Substitutions in an antibody Fv against an anti-sigma factor antagonist

The target was an anti-sigma factor antagonist from Acanthopleuribacteraceae, possibly a single domain of the full protein. Its site combined a largely hydrophobic helical surface, bearing some basic side chains, with neighbouring loops rich in polar groups.

Target sequence: MTVKCDTLDNLTVIRVAGRLDSVTCSELEDKTLRTIGAGQHNLILDLSEVPFISSAGLRVILIATKKVHGQGKLVLCGLKAQVREIIEMAGFHNIIKVYDDLEGAKAVFG

Starting Fv: VH: EVQLLESGGDLIQPGGSLRLSCAASGVFDDDYGMSWVRQAPGKGLEWVSIIWDELIIAYADSVKGRFTISRDNSKNTLYLQMHSLRAEDTAVYYCAREDSKGAFDVWGKGTTVTVSS VL: DIVMTQSPSFLSASVGDRVTITCRASQGISYELAWYQQKPGKAPKLLIQAASSLESGVPSRFSGSGSGTEFTLTISSLQPEDFATYYCQQDFSLIRTFGQGTKVEIK

Structure prediction before any mutation:
């Protein structure tokens, strides 16, 4: 699994590639928490190269979403079909906005 | 260090209602999920319900529509409201905290619910 | 629901024996498996999470392995305090499920 970060002004795009499970999720958790701790509260999580997510991965996303609440927002983009189904069945679509691709997600931040 | 203590278990007739409580002591971090797990006499462990957030909740099929999980962070307390109790709900009920990877790393001592006529 | 099946249900062994318990998931769960030990009248105790990560304070004679659908708990040299019931549990799904348990008895 790889995690790549690109910050432009007040928006940070975090690109994840590979399986997001209890073995691999700590890298994403560290990256999101460090990004938020550095003052970045507008986040896009690009999951377009994530074929698989477990509840451990969902927990990382939930925690990051709660930590930016009130100061900015976290959105998701590029969900593959299996990942989208898991996110929707867990009810995350009620808490986090999901976009088809990175360009759509960026447009939300102006 | 978090310690968990369940209460509210009782002897009750079929069709009755009961509310279990789980009090947490020490620093209670509400970023971690909480669950109820039960064990009928002489049987294995059965997961009952989990709450991550008031909007992120799940139940075992055997209890859906009859049990409601909730938490009150101001009181550091997890609840299980049980309705329409059946004989097969007889068990020791444990509350448990998830760690960051989803395993149950902290357990209470359990509270006993007995449903019989 | 993801069905977890343990084998064997009962295991008779002597102190010093190598003990192996297997757990099979009805679908792929990656590494999302925990092992618990339970002694009579006590709450379960977490031994291993994420298939192979040993919990703090758990003796190194315990080890876990596997991924996908097949998982193994191994006790390399059984000690008197290890006679207990062992459960696997998947945490891949928000809906959790346990195996039926494996009771390890003195031979």
């Amino acid at each position: 699994m790889t995690v790549k970060c690109d910050t432009l002004d007040n928006l940070t795009v975090i690109r994840v590639a590979g399986r997001l499970d209890s073995v691999t999720c700590s890298e994403l958790e560290d990256k999101t928490l460090r990004t938020i701790g550095a003052g970045q509260h507008n986040l896009i999580l690009d999951l377009s190269e994530v074929p698989f997510i477990s509840s451990a991965g969902l927990r990382v996303i939930l925690i990051a979403t709660k930590k930016v609440h009130g100061q900015g927002k976290l959105v998701l983009c590029g969900l593959k079909a299996q990942v989208r189904e898991i996110i929707e069945m867990a009810g995350f679509h009620n808490i986090i906005k999901v976009y088809d691709d990175l360009e759509g997600a960026k447009a939300v931040f102006g | 260090e978090v310690q968990l203590l369940e209460s509210g278990g009782d002897l009750i007739q079929p069709g009755g209602s009961l509310r279990l409580s789980c009090a947490a002591s020490g620093v209670f971090d509400d970023d971690y999920g909480m669950s109820w797990v039960r064990q009928a006499p002489g049987k294995g462990l059965e997961w009952v319900s989990i709450i991550w957030d008031e909007l992120i909740i799940a139940y075992a099929d055997s209890v859906k529509g009859r049990f409601t999980i909730s938490r009150d962070n101001s009181k550091n307390t997890l609840y299980l409201q049980m309705h329409s109790l059946r004989a097969e709900d007889t068990a020791v009920y444990y509350c448990a905290r998830e760690d960051s990877k989803g395993a149950f790393d902290v357990w209470g001592k359990g509270t006993t619910v007995t449903v019989s006529s | 629901d993801i069905v977890m099946t343990q084998s064997p249900s009962f295991l008779s062994a002597s102190v010093g024996d190598r003990v192996t318990i297997t757990c099979r998931a009805s679908q792929g769960i990656s590494y999302e498996l925990a092992w618990y030990q339970q002694k009579p009248g006590k709450a379960p105790k977490l031994l291993i999470q994420a298939a192979s990560s040993l919990e703090s304070g758990v003796p190194s004679r315990f080890s876990g392995s596997g991924s996908g659908t097949e998982f193994t708990l191994t006790i390399s040299s059984l000690q008197p305090e290890d006679f207990a019931t062992y459960y696997c549990q998947q945490d891949f799904s928000l809906i959790r499920t346990f195996g039926q348990g494996t009771k390890v008895e003195i031979k």

Binder residues carry HC or LC for the heavy or light chain, and unprefixed residues are the target's. Numbering is sequential along each chain and follows no antibody scheme. All structures and changes in binding were computed, and none was checked by experiment.

In the starting model, the heavy chain lay against the helices around R59, L62, K66, F92 and I95. The light chain covered loop residues R19, D21, S22, V23, F52 and S54, and reached S55.

The first trial combined HC I56→N and HC K101→R. The isoleucine had packed against target F92 and I95, the lysine against S22. Predicted binding was much weaker, and the starting Fv remained the working design. The variant could not be placed reliably on the target. A polar amide plausibly suited the hydrophobic patch poorly, though this trial alone could not separate the substitutions.

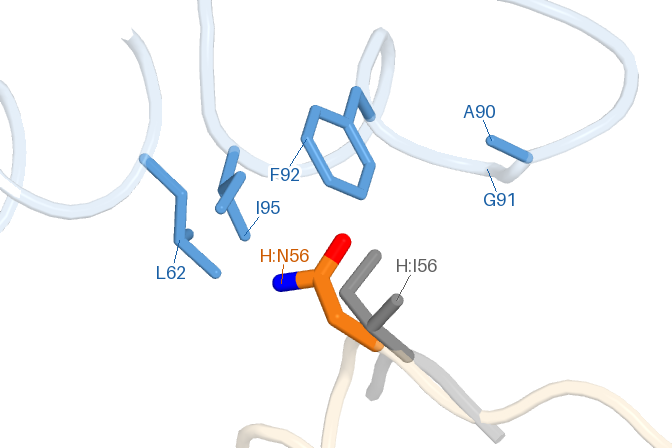
HC I56→N near target L62, F92 and I95, with the old side chain gray, the new one orange and target residues blue. Dashes in these pictures mark polar contacts in a single prediction; a bond that most other predictions lack is treated as absent in the text.

The second trial made LC S93→L in CDR-L3, where the serine had only grazed S55. The modelled interface improved, and the leucine was carried forward. It too merely grazed S55, so the contacts did not explain the gain.

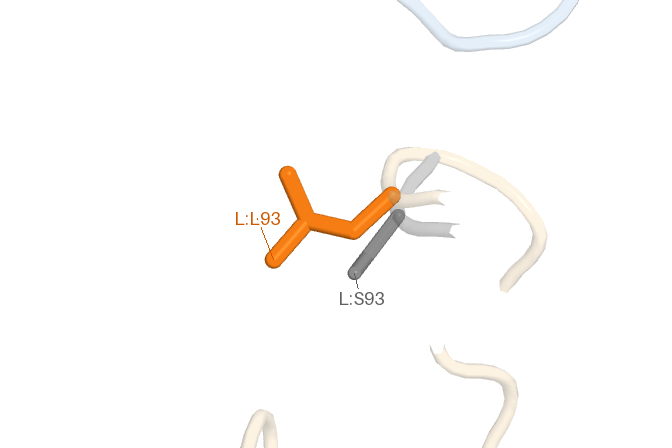
LC S93→L, with no target residue near enough to be drawn.

In the third trial, HC S100→P accompanied LC R96→Y. The old residues had brushed R59 and S55, respectively. The pair underperformed badly in silico and was dropped. Both new side chains still made only marginal contact. LC F92 lost its backbone hydrogen bond with S55 and its packing against S54, while the LC L94 backbone bonded to S55 and HC I56 lost contact with G91. This suggested an unfavourable shift of CDR-L3.

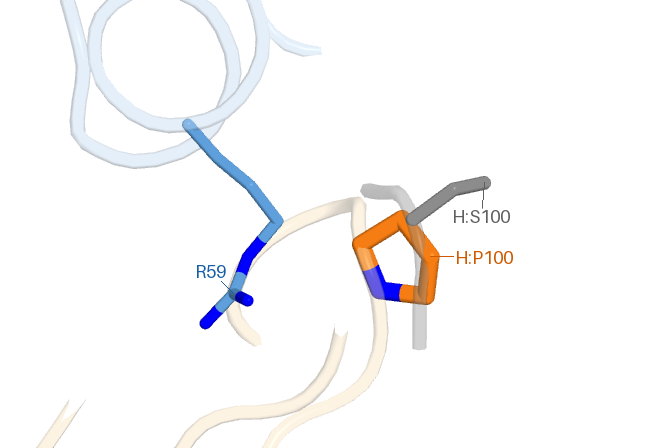
HC S100→P beside target R59.

The fourth trial paired LC A50→L with LC F92→Y. The alanine had scarcely reached S22, whereas the phenylalanine had rested against F52 and S54 and bonded backbone to backbone with S55. The modelled interaction got far weaker, and neither substitution was kept. No trustworthy pose emerged. Either the bulkier leucine or the added hydroxyl might have crowded the target's loops.

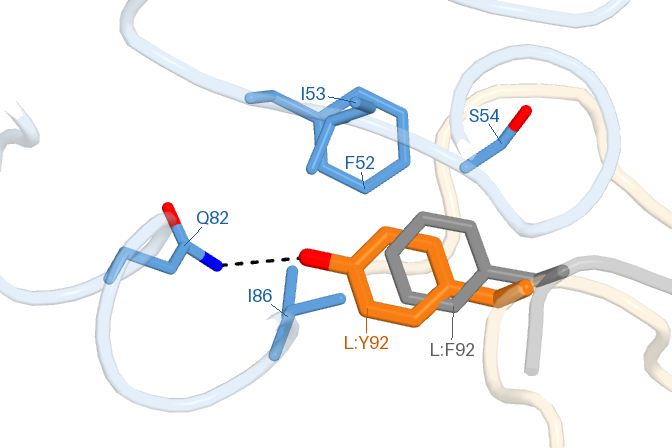
LC F92→Y among target F52, S54, Q82 and I86.

The fifth trial introduced LC Y31→R and LC D91→T. The tyrosine had lain against V23, and the aspartate's backbone had hydrogen-bonded to S55. Predicted binding was much stronger, and both entered the working design. The arginine kept the V23 contact and added a salt bridge to D21, while the threonine preserved the bond to S55. HC I56 lost contact with G91. Adding a positive charge and removing a negative one probably suited the acidic D21, but the credit could not be divided.

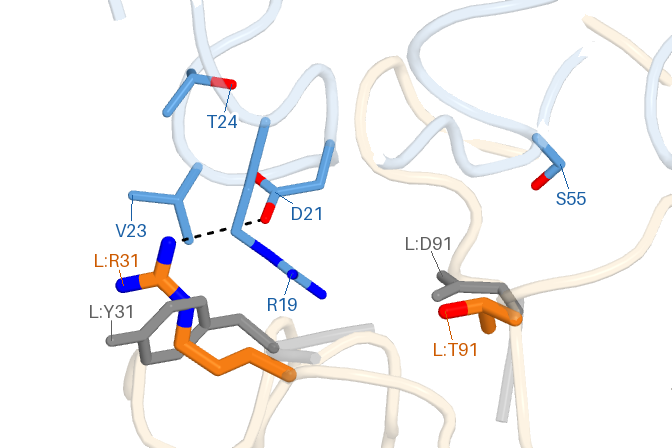
LC Y31→R and LC D91→T with target R19, D21, V23 and S55.

The sixth trial tested HC K101→R alone. The lysine had packed against S22 and hydrogen-bonded to its backbone. Predicted binding was essentially unchanged, and the lysine stayed. Arginine retained the packing without the bond. Its tolerance here pointed to HC I56→N as the likelier problem in the first trial, although the light chain had since changed.

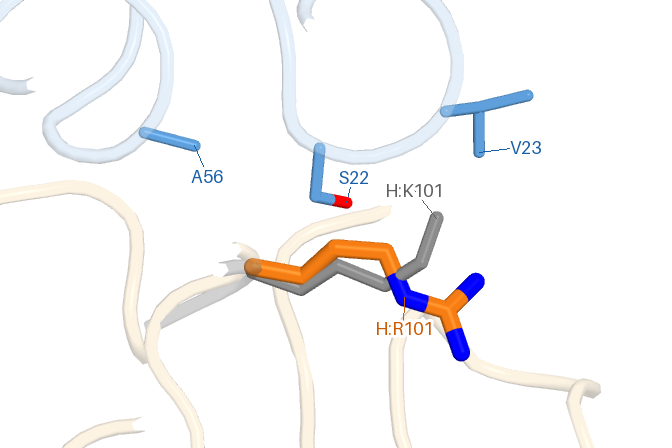
HC K101→R near target S22, V23 and A56.

LC E32→Q and LC F92→N made up the seventh trial. The glutamate had hydrogen-bonded to S22 and S54 despite sitting against the like-charged D21, and the phenylalanine had contacted F52, S54 and I86. The modelled interface deteriorated sharply, and the pair was discarded. Glutamine kept the hydrogen bonds and asparagine kept the backbone bond to S55, but the ring's packing vanished, as did the salt bridge from LC R31 to D21. Those losses probably outweighed any relief of charge repulsion.

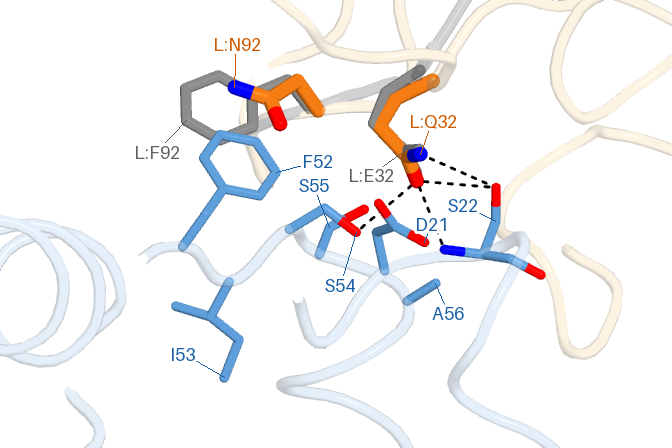
LC E32→Q and LC F92→N with target D21, S22, F52, S54 and S55.

The eighth trial brought together HC W52→Q and LC E32→Y. The tryptophan had spanned S55, L58, R59, L62 and target F92, while the glutamate had bonded to S22 and S54. The pair was predicted to destabilize the complex greatly and was left behind. There was no dependable pose to inspect. Losing a broad aromatic surface, forcing a ring into a close polar contact, or both could have been responsible.

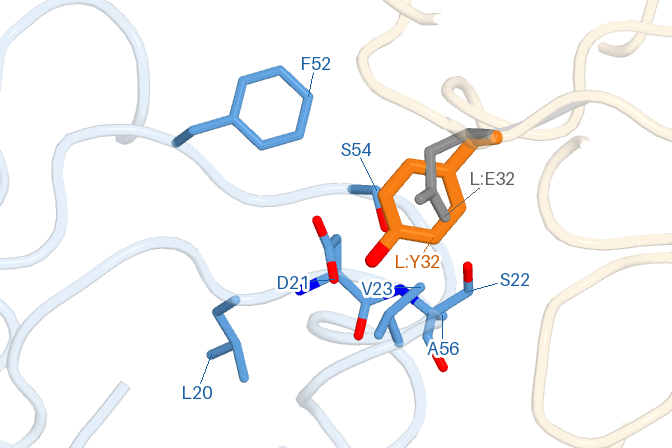
LC E32→Y, with the variant laid onto the earlier design's pose, near target D21, S22, F52 and S54.

The ninth trial made HC L55→E and LC S30→G. The leucine had touched I95, and the serine had hydrogen-bonded to R19 and packed against F52. This variant outperformed the working design in silico and replaced it. Glutamate still lay against I95, glycine only skimmed R19 and F52, and LC R31 now sat near the like-charged R19. These contacts offered no clear explanation. Glycine may have relaxed CDR-L1, or the added acid may have complemented the basic helical surface.

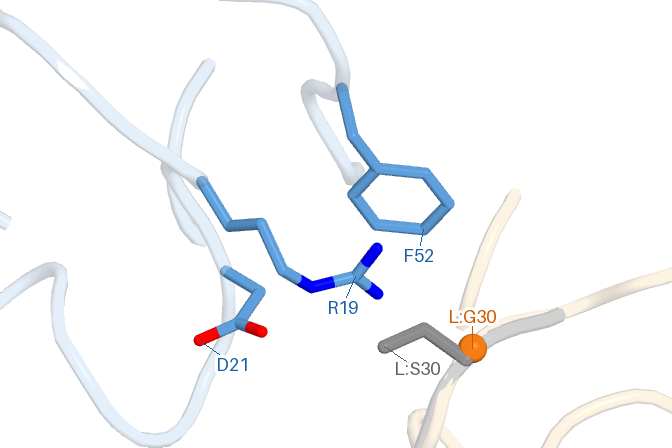
LC S30→G beside target R19, D21 and F52.

In the tenth trial, HC D99→Y and LC A50→S altered two peripheral residues, the first just reaching R59 and the second S22 and V23. The modelled interaction held about level, and neither was adopted. The tyrosine found no steady contact, while the serine hydrogen-bonded to S22. The HC D30 backbone gained a bond to R59, and HC D31 lost its packing against I63. Small gains and losses may have cancelled.

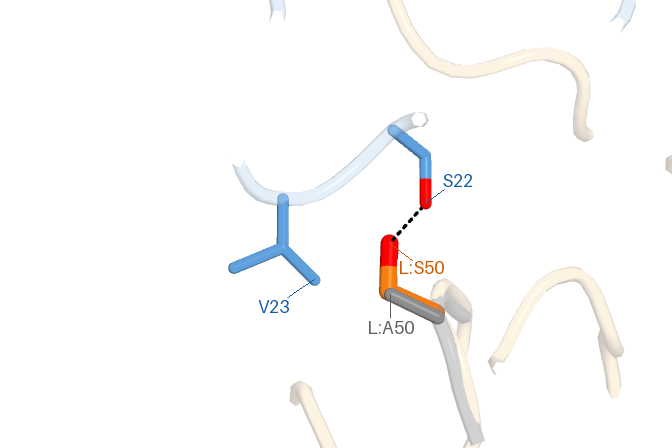
LC A50→S next to target S22 and V23.

The eleventh trial combined HC D53→Y and HC S100→E. By then the aspartate only brushed L62 and K66, and the serine was similarly loose against C25, A56 and R59. Predicted binding hardly moved, so the working design stood. The tyrosine packed against L62 and K66, while the new glutamate stayed peripheral. HC E55 exchanged its I95 contact for a salt bridge to K66, in what looked like an even trade overall.

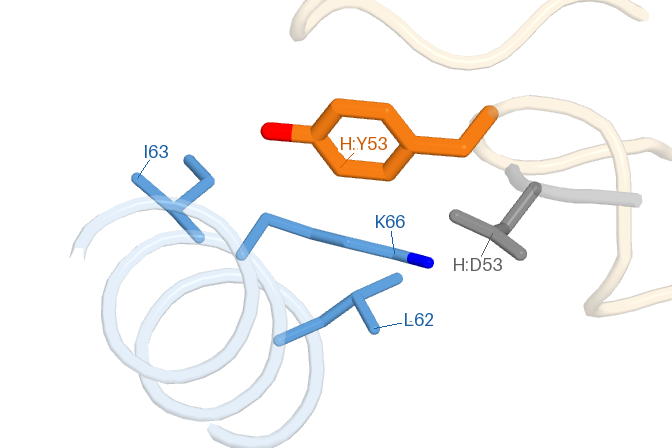
HC D53→Y with target L62, I63 and K66.

The twelfth trial took LC R96→Y by itself, replacing an arginine that had made only glancing contact with S55. The modelled interface deteriorated severely, and the arginine was retained. No reliable pose was found. So slight a contact could not explain the loss, and the arginine may instead have supported CDR-L3 or the pairing of the chains. This substitution could also have accounted for the third trial's result, leaving the proline's effect unknown.

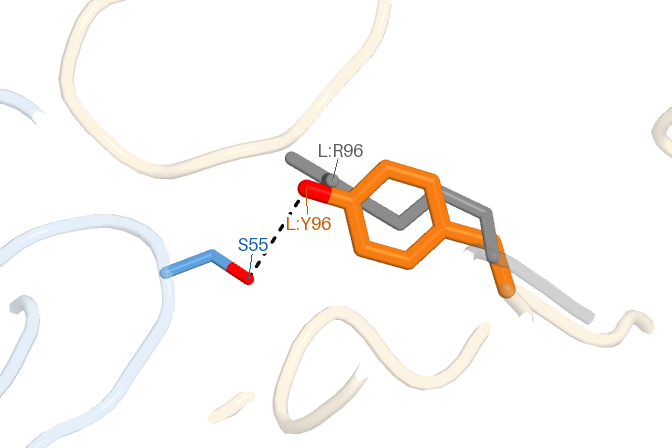
LC R96→Y near target S55.

The thirteenth trial made HC W52→Y, at the residue covering S55, L58, R59, L62 and target F92. The variant performed about equally in silico, and tryptophan stayed. Tyrosine held only R59 and L62, but HC Y32 gained packing against R59, LC E32 against F52, and the HC D30 backbone bonded to K66. A smaller aromatic ring apparently sufficed when other contacts compensated.

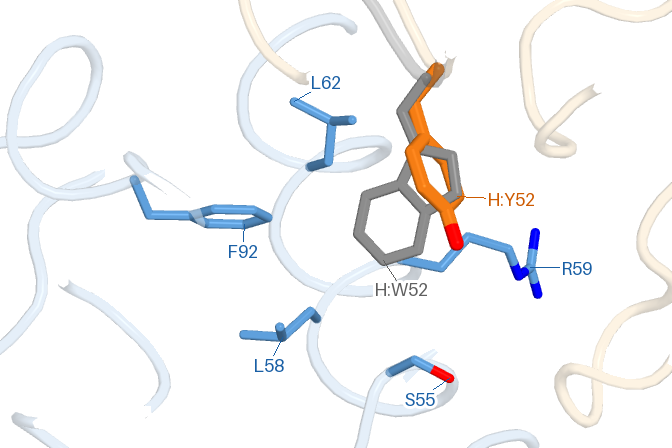
HC W52→Y against target S55, L58, R59, L62 and F92.

HC E55→Q and HC K101→Q followed in the fourteenth trial, at residues that had packed against I95 and S22, respectively. There was little change in predicted binding, and the pair was not taken up. Both contacts survived, HC Q101 bonded to the S22 backbone, and LC E32 picked up F52. Neither charge seemed essential, which weakened the electrostatic reading of the ninth trial.

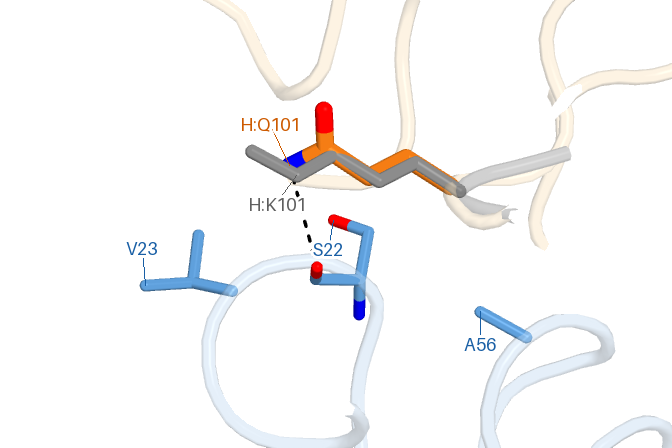
HC K101→Q near target S22, V23 and A56.

The fifteenth trial joined HC K101→Y to LC R96→S. The lysine had rested against S22, and the arginine had just reached S55. Predicted binding was far weaker, and both were rejected. The model settled on no credible pose. Losing LC R96 was the likelier cause given the twelfth trial, although the tyrosine could have contributed.

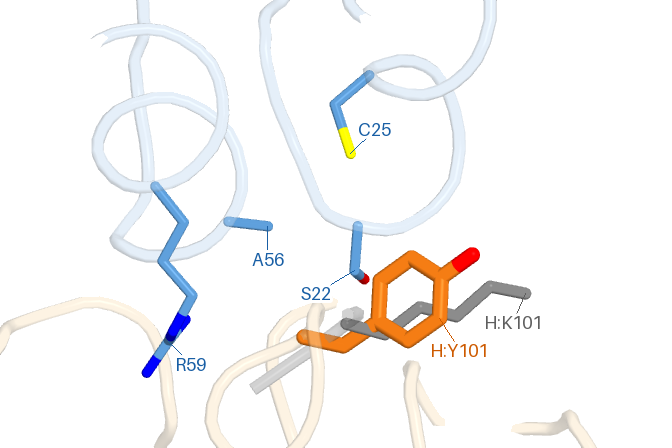
HC K101→Y with target S22, C25, A56 and R59.

The sixteenth trial introduced HC S100→R and LC G30→K. The serine had lightly touched C25, A56 and R59, and the glycine R19 and F52. Together they were predicted to destabilize the complex substantially, and neither was kept. The arginine formed a salt bridge to E29, the lysine packed against F52, and LC R96 bonded to S55. However, LC R31 and LC E32 lost their salt bridge and packing with D21, which appeared to matter more than the new contacts.

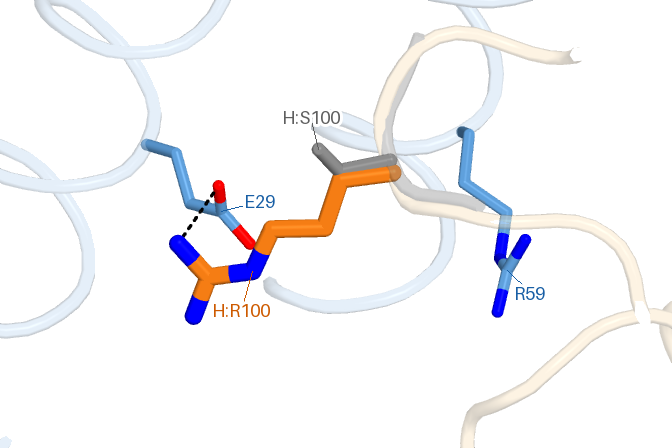
HC S100→R with target E29 and R59.

The seventeenth trial made HC D30→V, where the aspartate had packed against K66 and formed a salt bridge with it. The modelled interaction was about as strong as before, and the working design was unchanged. Valine made no lasting target contact, suggesting that this bridge, perhaps because it was exposed to solvent, contributed little.

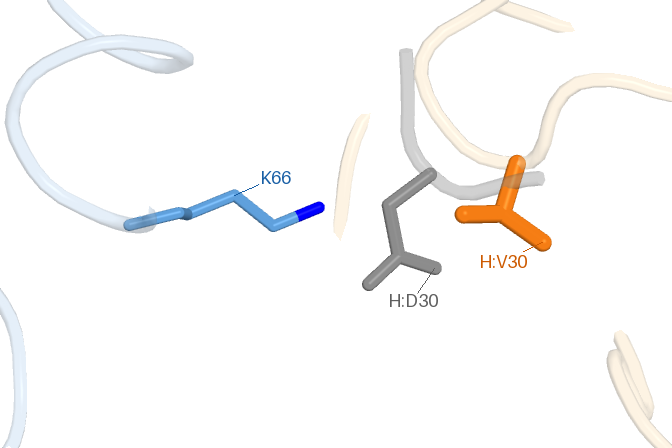
HC D30→V beside target K66.

The best design overall came from the ninth trial and carried HC L55→E with LC S30→G, LC Y31→R, LC D91→T and LC S93→L. Its predicted binding was much stronger than that of the starting Fv, and its interface was modelled with confidence. In this model LC L93 packed against M89, a possible belated explanation for the second trial.

Final Fv: VH: EVQLLESGGDLIQPGGSLRLSCAASGVFDDDYGMSWVRQAPGKGLEWVSIIWDEEIIAYADSVKGRFTISRDNSKNTLYLQMHSLRAEDTAVYYCAREDSKGAFDVWGKGTTVTVSS VL: DIVMTQSPSFLSASVGDRVTITCRASQGIGRELAWYQQKPGKAPKLLIQAASSLESGVPSRFSGSGSGTEFTLTISSLQPEDFATYYCQQTFLLIRTFGQGTKVEIK

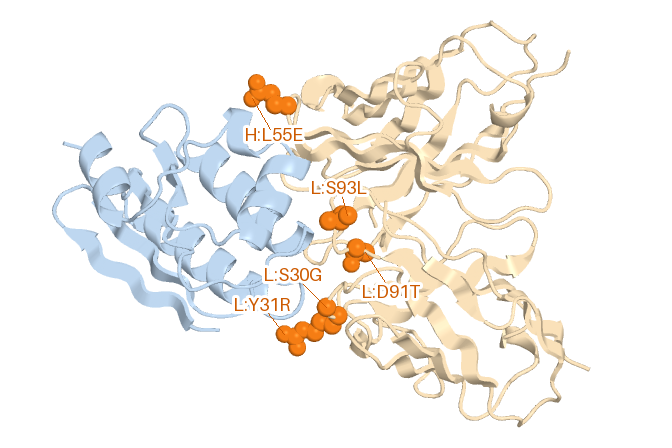
The whole final complex, with the target pale blue, the binder pale orange and side chains that differ from the start as orange spheres.

Taken together, the predictions favored a binder that held both the polar loops and the hydrophobic helical surface. On the loop side, they favored arginine at LC 31 to pair with D21, together with threonine at LC 91, and a side chain at LC 32 able to hydrogen-bond to S22 and S54. CDR-L3 did best with its backbone bonded to S55, phenylalanine at LC 92 against F52 and I86, and leucine at LC 93. On the helices, they favored an aromatic residue at HC 52 and probably a hydrophobic one at HC 56. Glycine at LC 30 and glutamate at HC 55 helped as a pair, while HC 30, HC 53, HC 99 and HC 101 accepted some changes without benefit.

The predictions argued against replacing LC R96, however little of the target it touched. Less directly, since those substitutions came in pairs, they also argued against small polar residues at HC 52, HC 56 or LC 92, added bulk against the target's loops, and new contacts gained at the expense of the hold on D21.